User: The target is the HicB-like antitoxin of toxin-antitoxin system domain-containing protein, from bacteria.

Target sequence: MKDRKVEKVLKYTVVFEPSEEGGYVASVPVLPGCLSQGETFEEATKMIKDAISGYLVVLKEKGEEIPKESGEVVISKVEVYGPSL

Starting nanobody: EVQLLESGGGEVQPGGSLRLSCAASGFTVSDDTMSWYRQAPGKQREWVSHIFPPGSTAYAESVKGRFTISRDNAKNTLYLQMSSLRAEDTAVYYCARMRRIYGRAERVWGQGTLVTVKP

Co-folded model of the target and the binder:
């Protein structure tokens, strides 16, 4: 009996933030605790992709549900009145 | 309060092994990305390994196959098993916690433990 699994491309939103120590920290909103870093944007991108792949494999091995982004994600800024200092 | 306390460093012969420990308090180690970094004298601190909340791991190319990151969730402790040690592994090793707070990422560091690989 042959395994007929076909790999599918999964897409995740990644947030990149400049670090005060230089470079970028990358995080994945729908994967709790999935963070990585790199000295450049390109390195941080490579590192977070690797982190996501490993993260999902282990979730599957544990029988846990793979979080997916259902539909379109919108990231925006909104204005609010802040509390007084 | 969040604290990270490394231990287990020492002197070892080339080819030898050591296990580093990082006792954590103020948070649960399995909730965040935990990491080991190292800094050799006169050099920049460099990344060694991550362990992610589900238990997946990543390693710097220079240590793949020789170092293993792990954790004991009951003891809230992170480990780095180092084997086939080389002179270039001599460094102060740091435990780090990486997390996202209010849309910001932050790293929290321990004080470090010295590993010396003698000729």
């Amino acid at each position: 009996m042959k395994d007929r699994k076909v790999e599918k491309v999964l897409k995740y939103t990644v947030v990149f933030e400049p670090s005060e120590e230089g470079g970028y920290v990358a995080s994945v909103p729908v994967l709790p605790g999935c963070l990585s870093q790199g000295e450049t944007f390109e390195e941080a991108t490579k590192m977070i992709k690797d982190a996501i792949s490993g993260y999902l494999v282990v979730l599957k091995e544990k029988g846990e549900e793979i979080p997916k982004e259902s539909g379109e994600v919108v990231i925006s800024k909104v204005e609010v009145y802040g509390p007084s200092l | 309060e969040v604290q990270l306390l490394e231990s287990g460093g020492g002197e070892v012969q080339p080819g030898g092994s050591l296990r580093l420990s990082c006792a954590a308090s103020g948070f649960t180690v399995s909730d965040d990305t935990m990491s080991w970094y190292r800094q050799a004298p006169g050099k920049q601190r460099e990344w060694v390994s991550h362990i992610f909340p589900p238990g997946s791991t990543a390693y710097a190319e220079s240590v793949k196959g020789r170092f293993t990151i792990s954790r004991d969730n009951a003891k809230n402790t992170l480990y780095l098993q180092m084997s086939s040690l080389r002179a270039e592994d001599t460094a102060v090793y740091y435990c780090a916690r990486m997390r996202r707070i209010y849309g910001r990422a932050e790293r929290v560091w321990g004080q470090g433990t010295l590993v010396t690989v003698k000729p």

Reply: All structures and binding outcomes here are computed predictions, not measurements.

User: Numbering sequentially along each chain, take P54D in the binder's CDR2. Label this mutant a predicted gain, loss or neutral for binding.

Reply: Loss. Neither it nor the start docks reliably, so contacts cannot explain why. The start remains the running best.

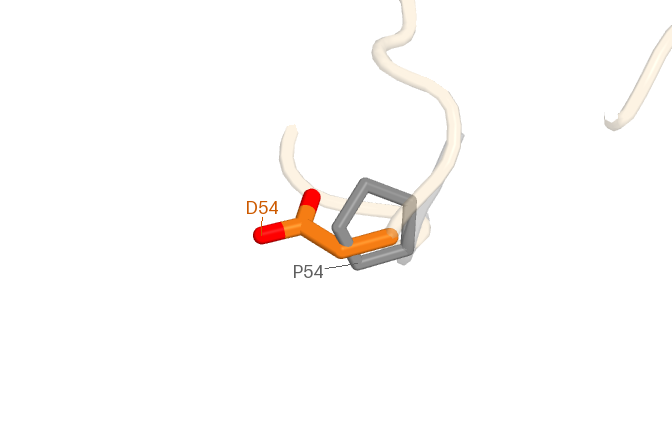
P54D, with the old binder laid onto the new pose, the old side chain gray and the new orange; target residues, blue in close-ups, are too distant to draw here. Only one of the repeated predictions is pictured each time, with dashes for its possible hydrogen bonds; the description keeps to bonds found in a majority of the models.

User: P54F/G55V changes two CDR2 residues whose contacts are uncertain. Tell me whether it gains or loses predicted affinity.

Reply: It loses predicted affinity. Its placement is still uncertain, and the effects of the two edits cannot be separated.

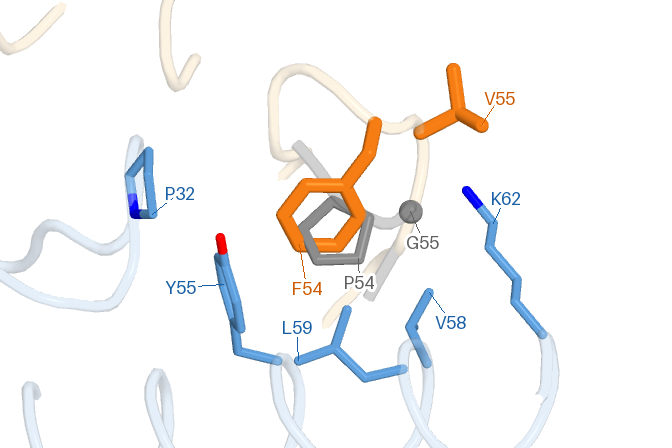
P54F/G55V beside target Pro32, Tyr55, Val58, Leu59 and Lys62.

User: Binder Arg107, in CDR3, has no dependable contacts either. Is R107K expected to bind less or more avidly than the running best?

Reply: About equally avidly, in the prediction. Exchanging one long, positive side chain for another leaves the docking unresolved, and the start stays.

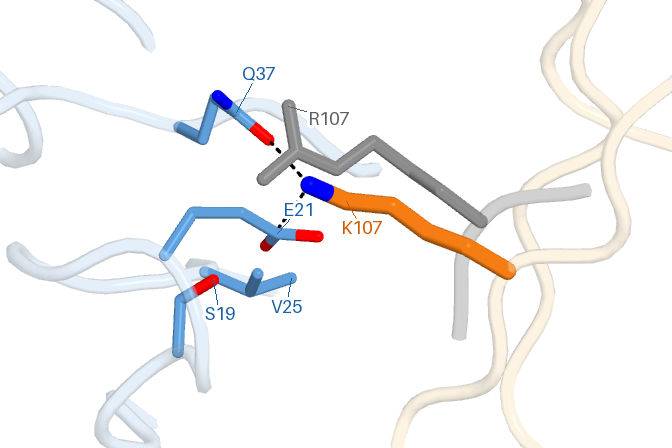
R107K beside target Ser19, Glu21, Val25 and Gln37.

User: A105S/R107A alters two CDR3 residues, again without established contacts. Tighter or looser predicted binding?

Reply: Far tighter in the prediction, and this becomes the running best. The binder now docks credibly, yet neither new residue keeps a steady contact with the target. Removing a positive charge or changing the loop's shape may help indirectly, but neither edit can be credited alone.

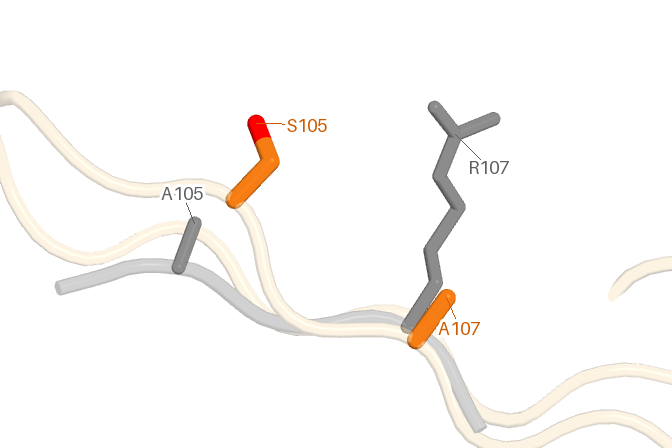
A105S/R107A, with the old binder laid onto the new pose and no target residue near enough to draw.

User: Binder Thr33, in CDR1, hydrogen-bonds to the backbone of target Gly33 and rests against that residue and Leu35. Characterise the binding outcome of T33N.

Reply: Greatly impaired predicted binding, with no reliable docking. Asparagine can also hydrogen-bond, but probably lacks the short, branched shape that lets threonine bond and pack at once.

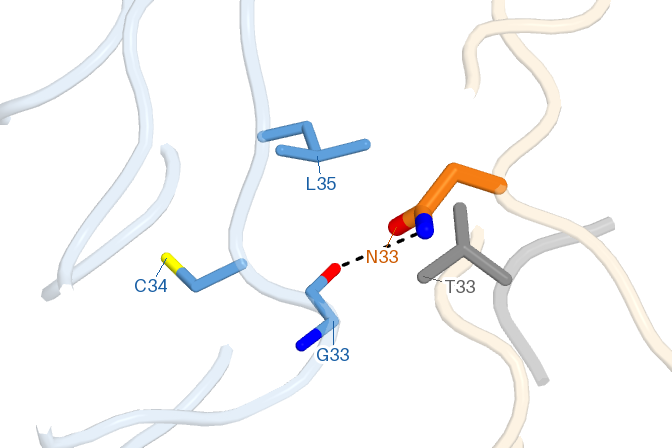
T33N beside target Gly33, Cys34 and Leu35.

User: Binder Pro54 lies against target Tyr55, Val58 and Leu59, and its backbone hydrogen-bonds to Lys62. Binder Ser56 touches target Gly54 and Val58. What happens to affinity with P54G/S56H?

Reply: Predicted affinity falls sharply, and the binder has no settled position. Losing the proline ring, adding a bulky histidine, or both could spoil the fit against this target helix.

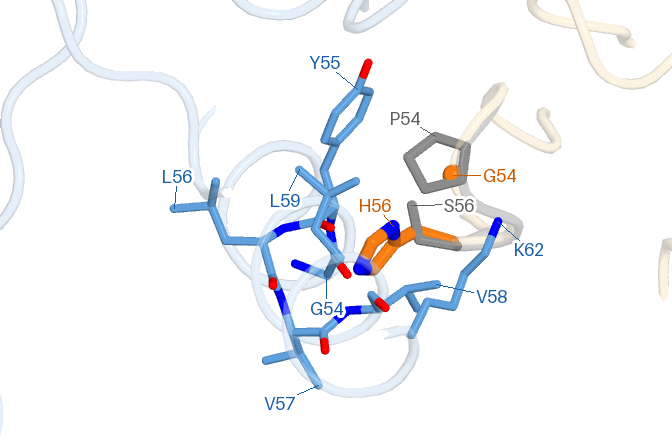
P54G/S56H laid onto the earlier pose, near target Gly54, Tyr55, Val58, Leu59 and Lys62.

User: In CDR2, Phe52 nestles among target Cys34, Leu35, Ala51 and Tyr55. In CDR3, the Gly103 backbone hydrogen-bonds to target Glu17. Label F52M/G103H as gain, loss or neutral.

Reply: A large predicted loss, with no trustworthy contacts to inspect. Methionine may fill the aromatic ring's space poorly, or histidine may resist a loop shape that glycine allows.

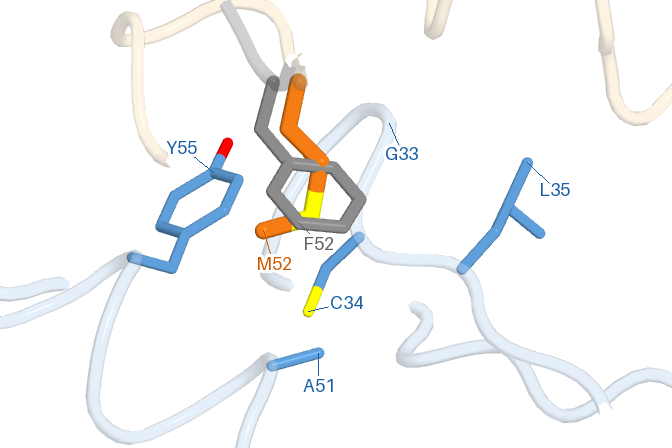
The F52M edit beside target Gly33, Cys34, Leu35, Ala51 and Tyr55.

User: F52Q replaces only that packed ring. Tell me whether the mutant gains or loses affinity.

Reply: It loses a great deal of predicted affinity and no longer docks convincingly. A flexible, polar amide is probably a poor substitute for a flat ring on this largely nonpolar patch.

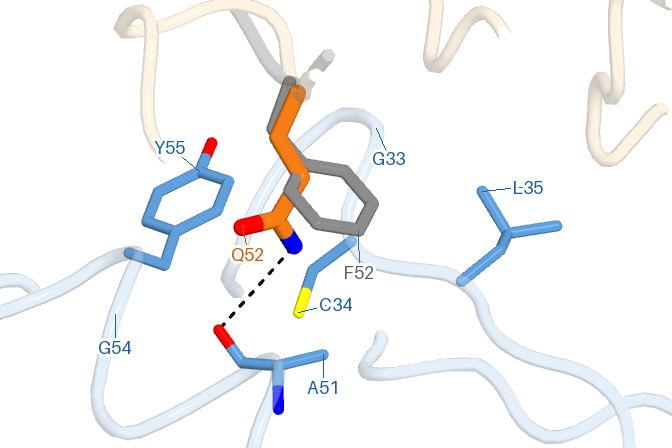
F52Q beside target Cys34, Leu35, Ala51 and Tyr55.

User: P54G alone removes the ring lying against target Tyr55, Val58 and Leu59. Does it bind less or more avidly than the running best?

Reply: Far less avidly, as modelled, with its placement unresolved. This edit is therefore damaging even without S56H. Proline likely supplies both a nonpolar surface and a stiff loop, and glycine offers neither.

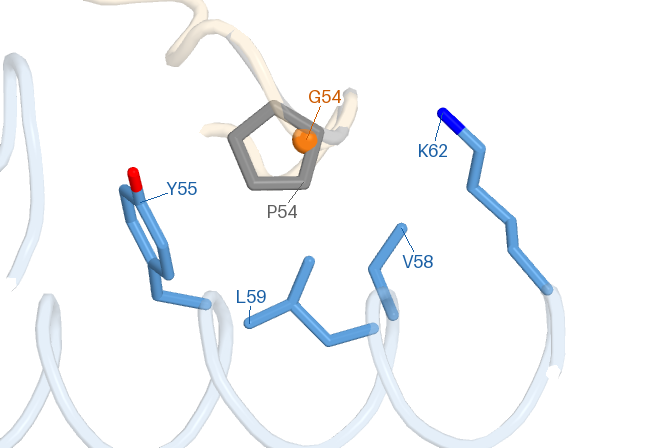
P54G laid onto the earlier pose, near target Tyr55, Val58, Leu59 and Lys62.

User: T33R/S56D replaces the threonine bonded to target Gly33 and the serine touching target Gly54 and Val58. Tighter or looser binding?

Reply: Much looser in the prediction, with no dependable docking. Both edits put larger, charged groups against uncharged target residues, so either could be responsible.

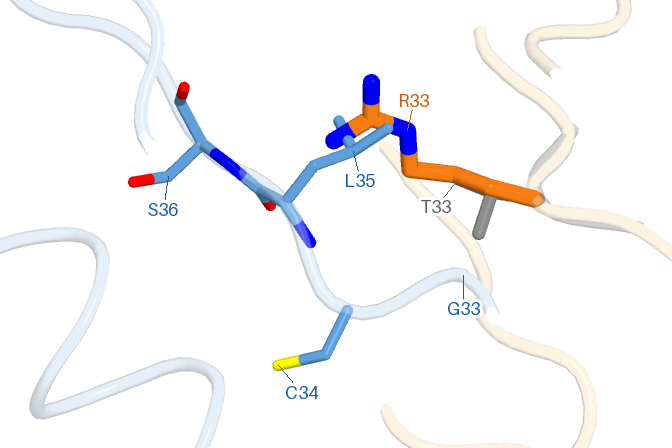
The T33R edit laid onto the earlier pose, near target Gly33, Cys34, Leu35 and Ser36.

User: Binder Gly55 only grazes target Val58. Characterise the binding outcome of G55N.

Reply: Severely impaired predicted binding, and the binder loses its defined position. So slight a contact hardly explains this. The CDR2 turn may need glycine's backbone freedom, or have no room for a side chain.

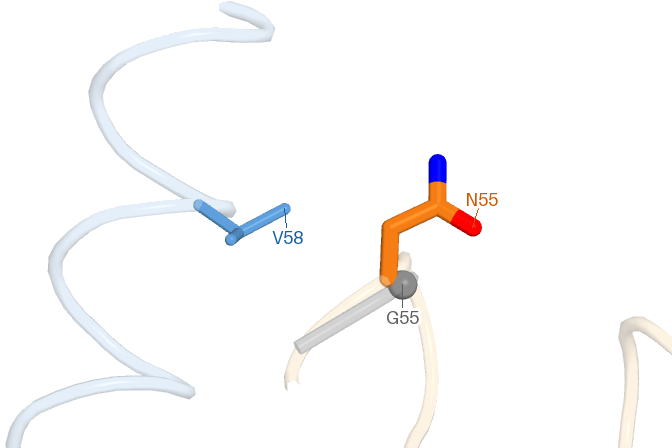
G55N laid onto the earlier pose, near target Val58.

User: G55K/S56L changes that glycine and the neighbouring serine, both next to target Val58. What happens to affinity?

Reply: Predicted affinity falls steeply, again without reliable docking. This fits a need for small residues facing the target helix, though it does not isolate either edit.

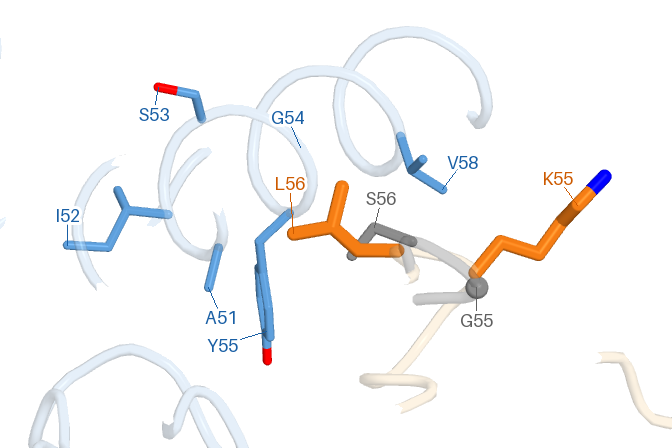
G55K/S56L laid onto the earlier pose, near target Ala51, Gly54, Tyr55 and Val58.

User: F52Y adds a hydroxyl to the ring sitting among target Cys34, Leu35, Ala51 and Tyr55. Gain, loss or neutral?

Reply: A predicted gain, so F52Y joins A105S/R107A in the running best. Binder Tyr52 still packs against target Cys34, Ala51 and Tyr55, and now hydrogen-bonds to the Leu35 backbone. Unlike glutamine, tyrosine seems to add a polar anchor without giving up the ring's fit.

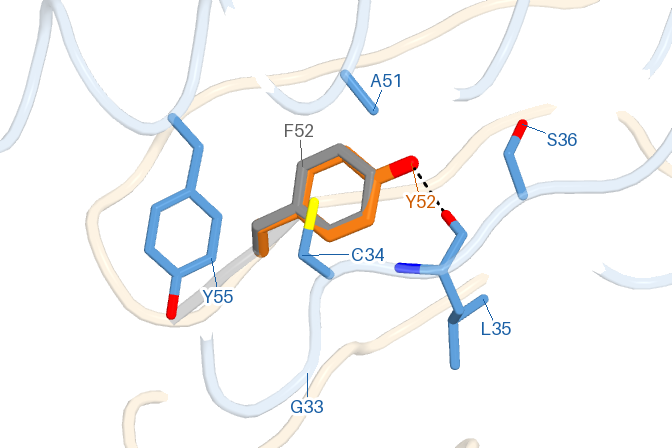
F52Y beside target Cys34, Leu35, Ser36, Ala51 and Tyr55.

User: Binder Tyr102, in CDR3, leans on target Val15 and Glu17. Tell me whether Y102K gains or loses affinity.

Reply: It loses predicted affinity. Lysine finds no lasting contact, even with the negative Glu17. Binder Arg100 stops packing against target Glu17 and Val25, and binder Ser56 loses a hydrogen bond to the target Tyr55 backbone. New contacts from binder Thr33, Met98 and Arg100 apparently do not compensate.

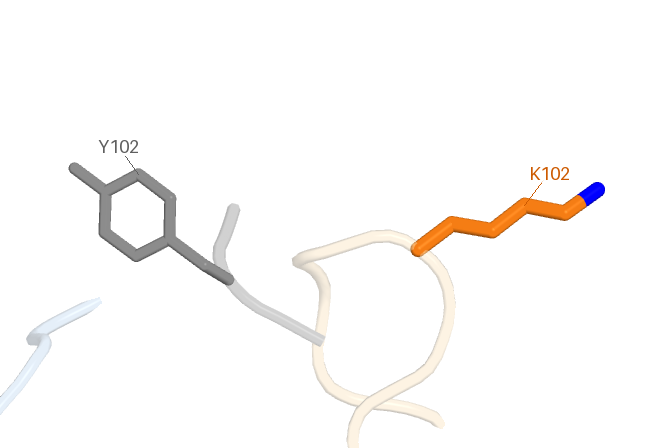
Y102K, with the old binder laid onto the new pose and no target residue near enough to draw.

User: Arg100, in CDR3, lies across target Glu17, Val25 and Ser27, forming a salt bridge with Glu17. Does R100I bind less or more avidly than the running best?

Reply: More avidly, as modelled, and R100I is carried forward. Isoleucine packs against target Ser27 and Leu35. Binder Met98 also reaches Leu35, while binder Ser105 touches target Val25 and hydrogen-bonds through its backbone to Glu17. This rearranged fit seems to outweigh losing the salt bridge, along with the contacts of binder Tyr102 with target Val15 and binder Gly103 with Glu17.

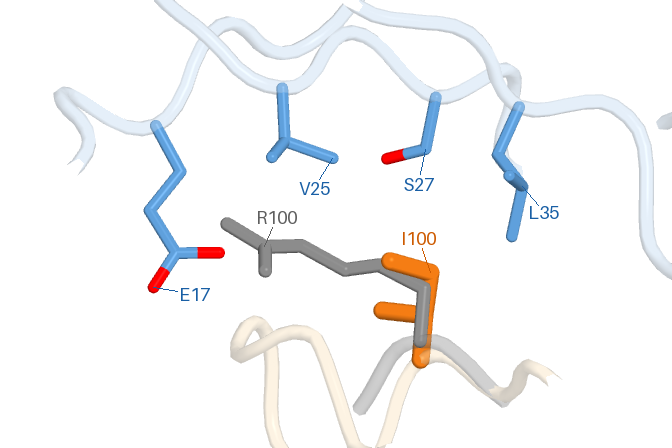
R100I beside target Glu17, Val25, Ser27 and Leu35.

User: Binder Pro53, in CDR2, sits against target Gly33. Tighter or looser binding after P53E?

Reply: Far looser, by prediction. Glutamate merely brushes target Tyr55, and binder Thr33 comes away from target Leu35. Proline probably holds the loop in shape, whereas glutamate brings flexibility and a charge with no evident partner.

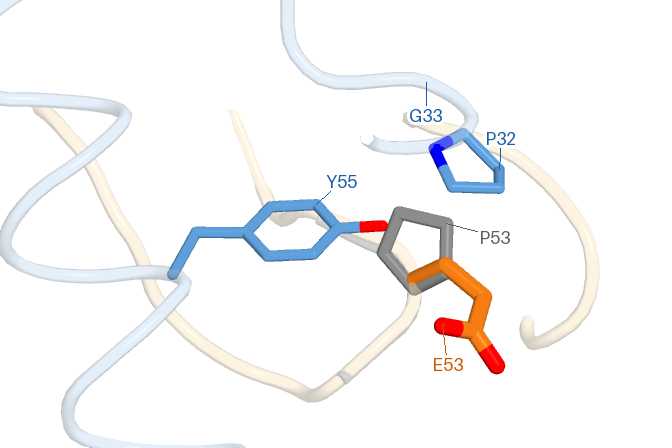
P53E beside target Pro32, Gly33 and Tyr55.

User: Binder Ser105 now touches target Val25 and uses its backbone to bond to Glu17. Characterise the binding outcome of S105R.

Reply: Essentially unchanged predicted binding, so the running best keeps serine. Arginine retains the Val25 contact without the hydrogen bond, suggesting that this position has some latitude.

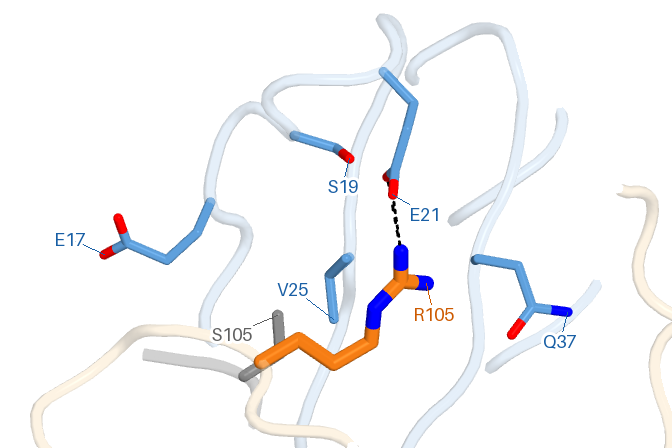
S105R beside target Glu17, Ser19, Glu21, Val25 and Gln37.

User: Binder Ser56 fits against target Gly54 and Val58. What happens to affinity when S56H is introduced alone?

Reply: Predicted affinity falls. Histidine hydrogen-bonds to the backbones of target Ala51 and Tyr55 and packs against Gly54, Tyr55 and Val58. However, binder Tyr52, Pro54 and Ile100 lose their packing with target Tyr55, Leu59 and Leu35, respectively. The larger residue may win local contacts by nudging the rest of the interface out of place.

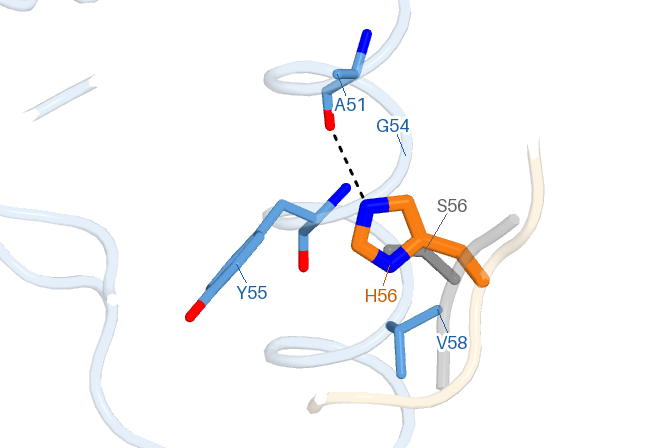
S56H beside target Ala51, Gly54, Tyr55 and Val58.

User: S56Q/M98Y changes that same serine and CDR3's Met98, which rests on target Leu35. Label it gain, loss or neutral.

Reply: A large predicted loss. Glutamine hydrogen-bonds to the target Ala51 backbone and touches Gly54 and Tyr55. The new tyrosine still meets target Leu35, but binder Ser105 loses target Val25. Crowding at binder position 56 is again plausible, although the tyrosine's bulk could also contribute.

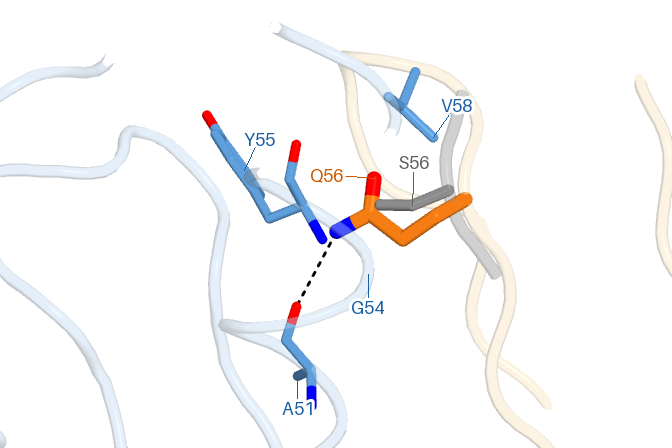
The S56Q edit beside target Ala51, Gly54, Tyr55 and Val58.

User: Which design is best overall?

Reply: The mutant carrying F52Y/R100I/A105S/R107A. Its predicted binding is far better than the start's, and its interface is confidently modelled.

Final sequence: EVQLLESGGGEVQPGGSLRLSCAASGFTVSDDTMSWYRQAPGKQREWVSHIYPPGSTAYAESVKGRFTISRDNAKNTLYLQMSSLRAEDTAVYYCARMRIIYGRSEAVWGQGTLVTVKP

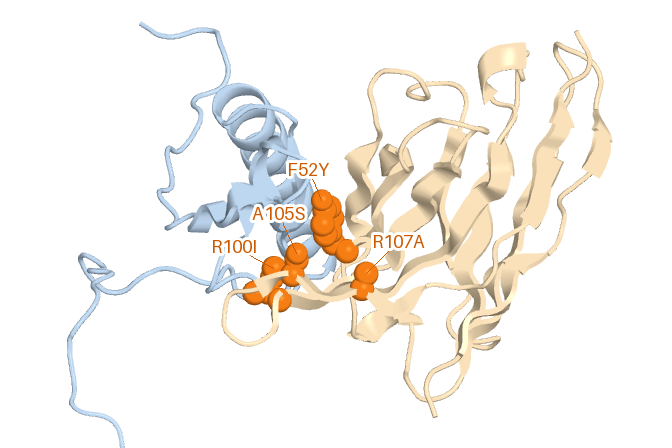
The final complex, with the target pale blue, the binder pale orange and the side chains that differ from the start as orange spheres.

User: What does this target want from a binder?

Reply: The predictions favor a compact CDR2 fitted against the target helix bearing Ala51, Tyr55 and Val58. In the binder, that means an aromatic ring at 52, preferably tyrosine for its bond to the target Leu35 backbone, prolines at 53 and 54, glycine at 55 and a small serine at 56.

Around target Leu35, they favor binder Thr33, which also bonds to the target Gly33 backbone, and nonpolar packing from binder Met98 and Ile100. Binder Trp47 touches target Gln37 and Met47, binder His50 contacts target Leu35 and Gln37, and binder Arg104 rests against target Glu17, but no edit tests these three. Elsewhere in CDR3, tyrosine is preferred to lysine at 102, position 105 accepts serine or arginine, and alanine at 107 is supported only as part of A105S/R107A.

The predictions argue against replacing the binder's CDR2 prolines, enlarging its positions 55 or 56, or giving up the ring at 52 or the threonine at 33. An added hydrogen bond appears to help only when the surrounding packing largely survives.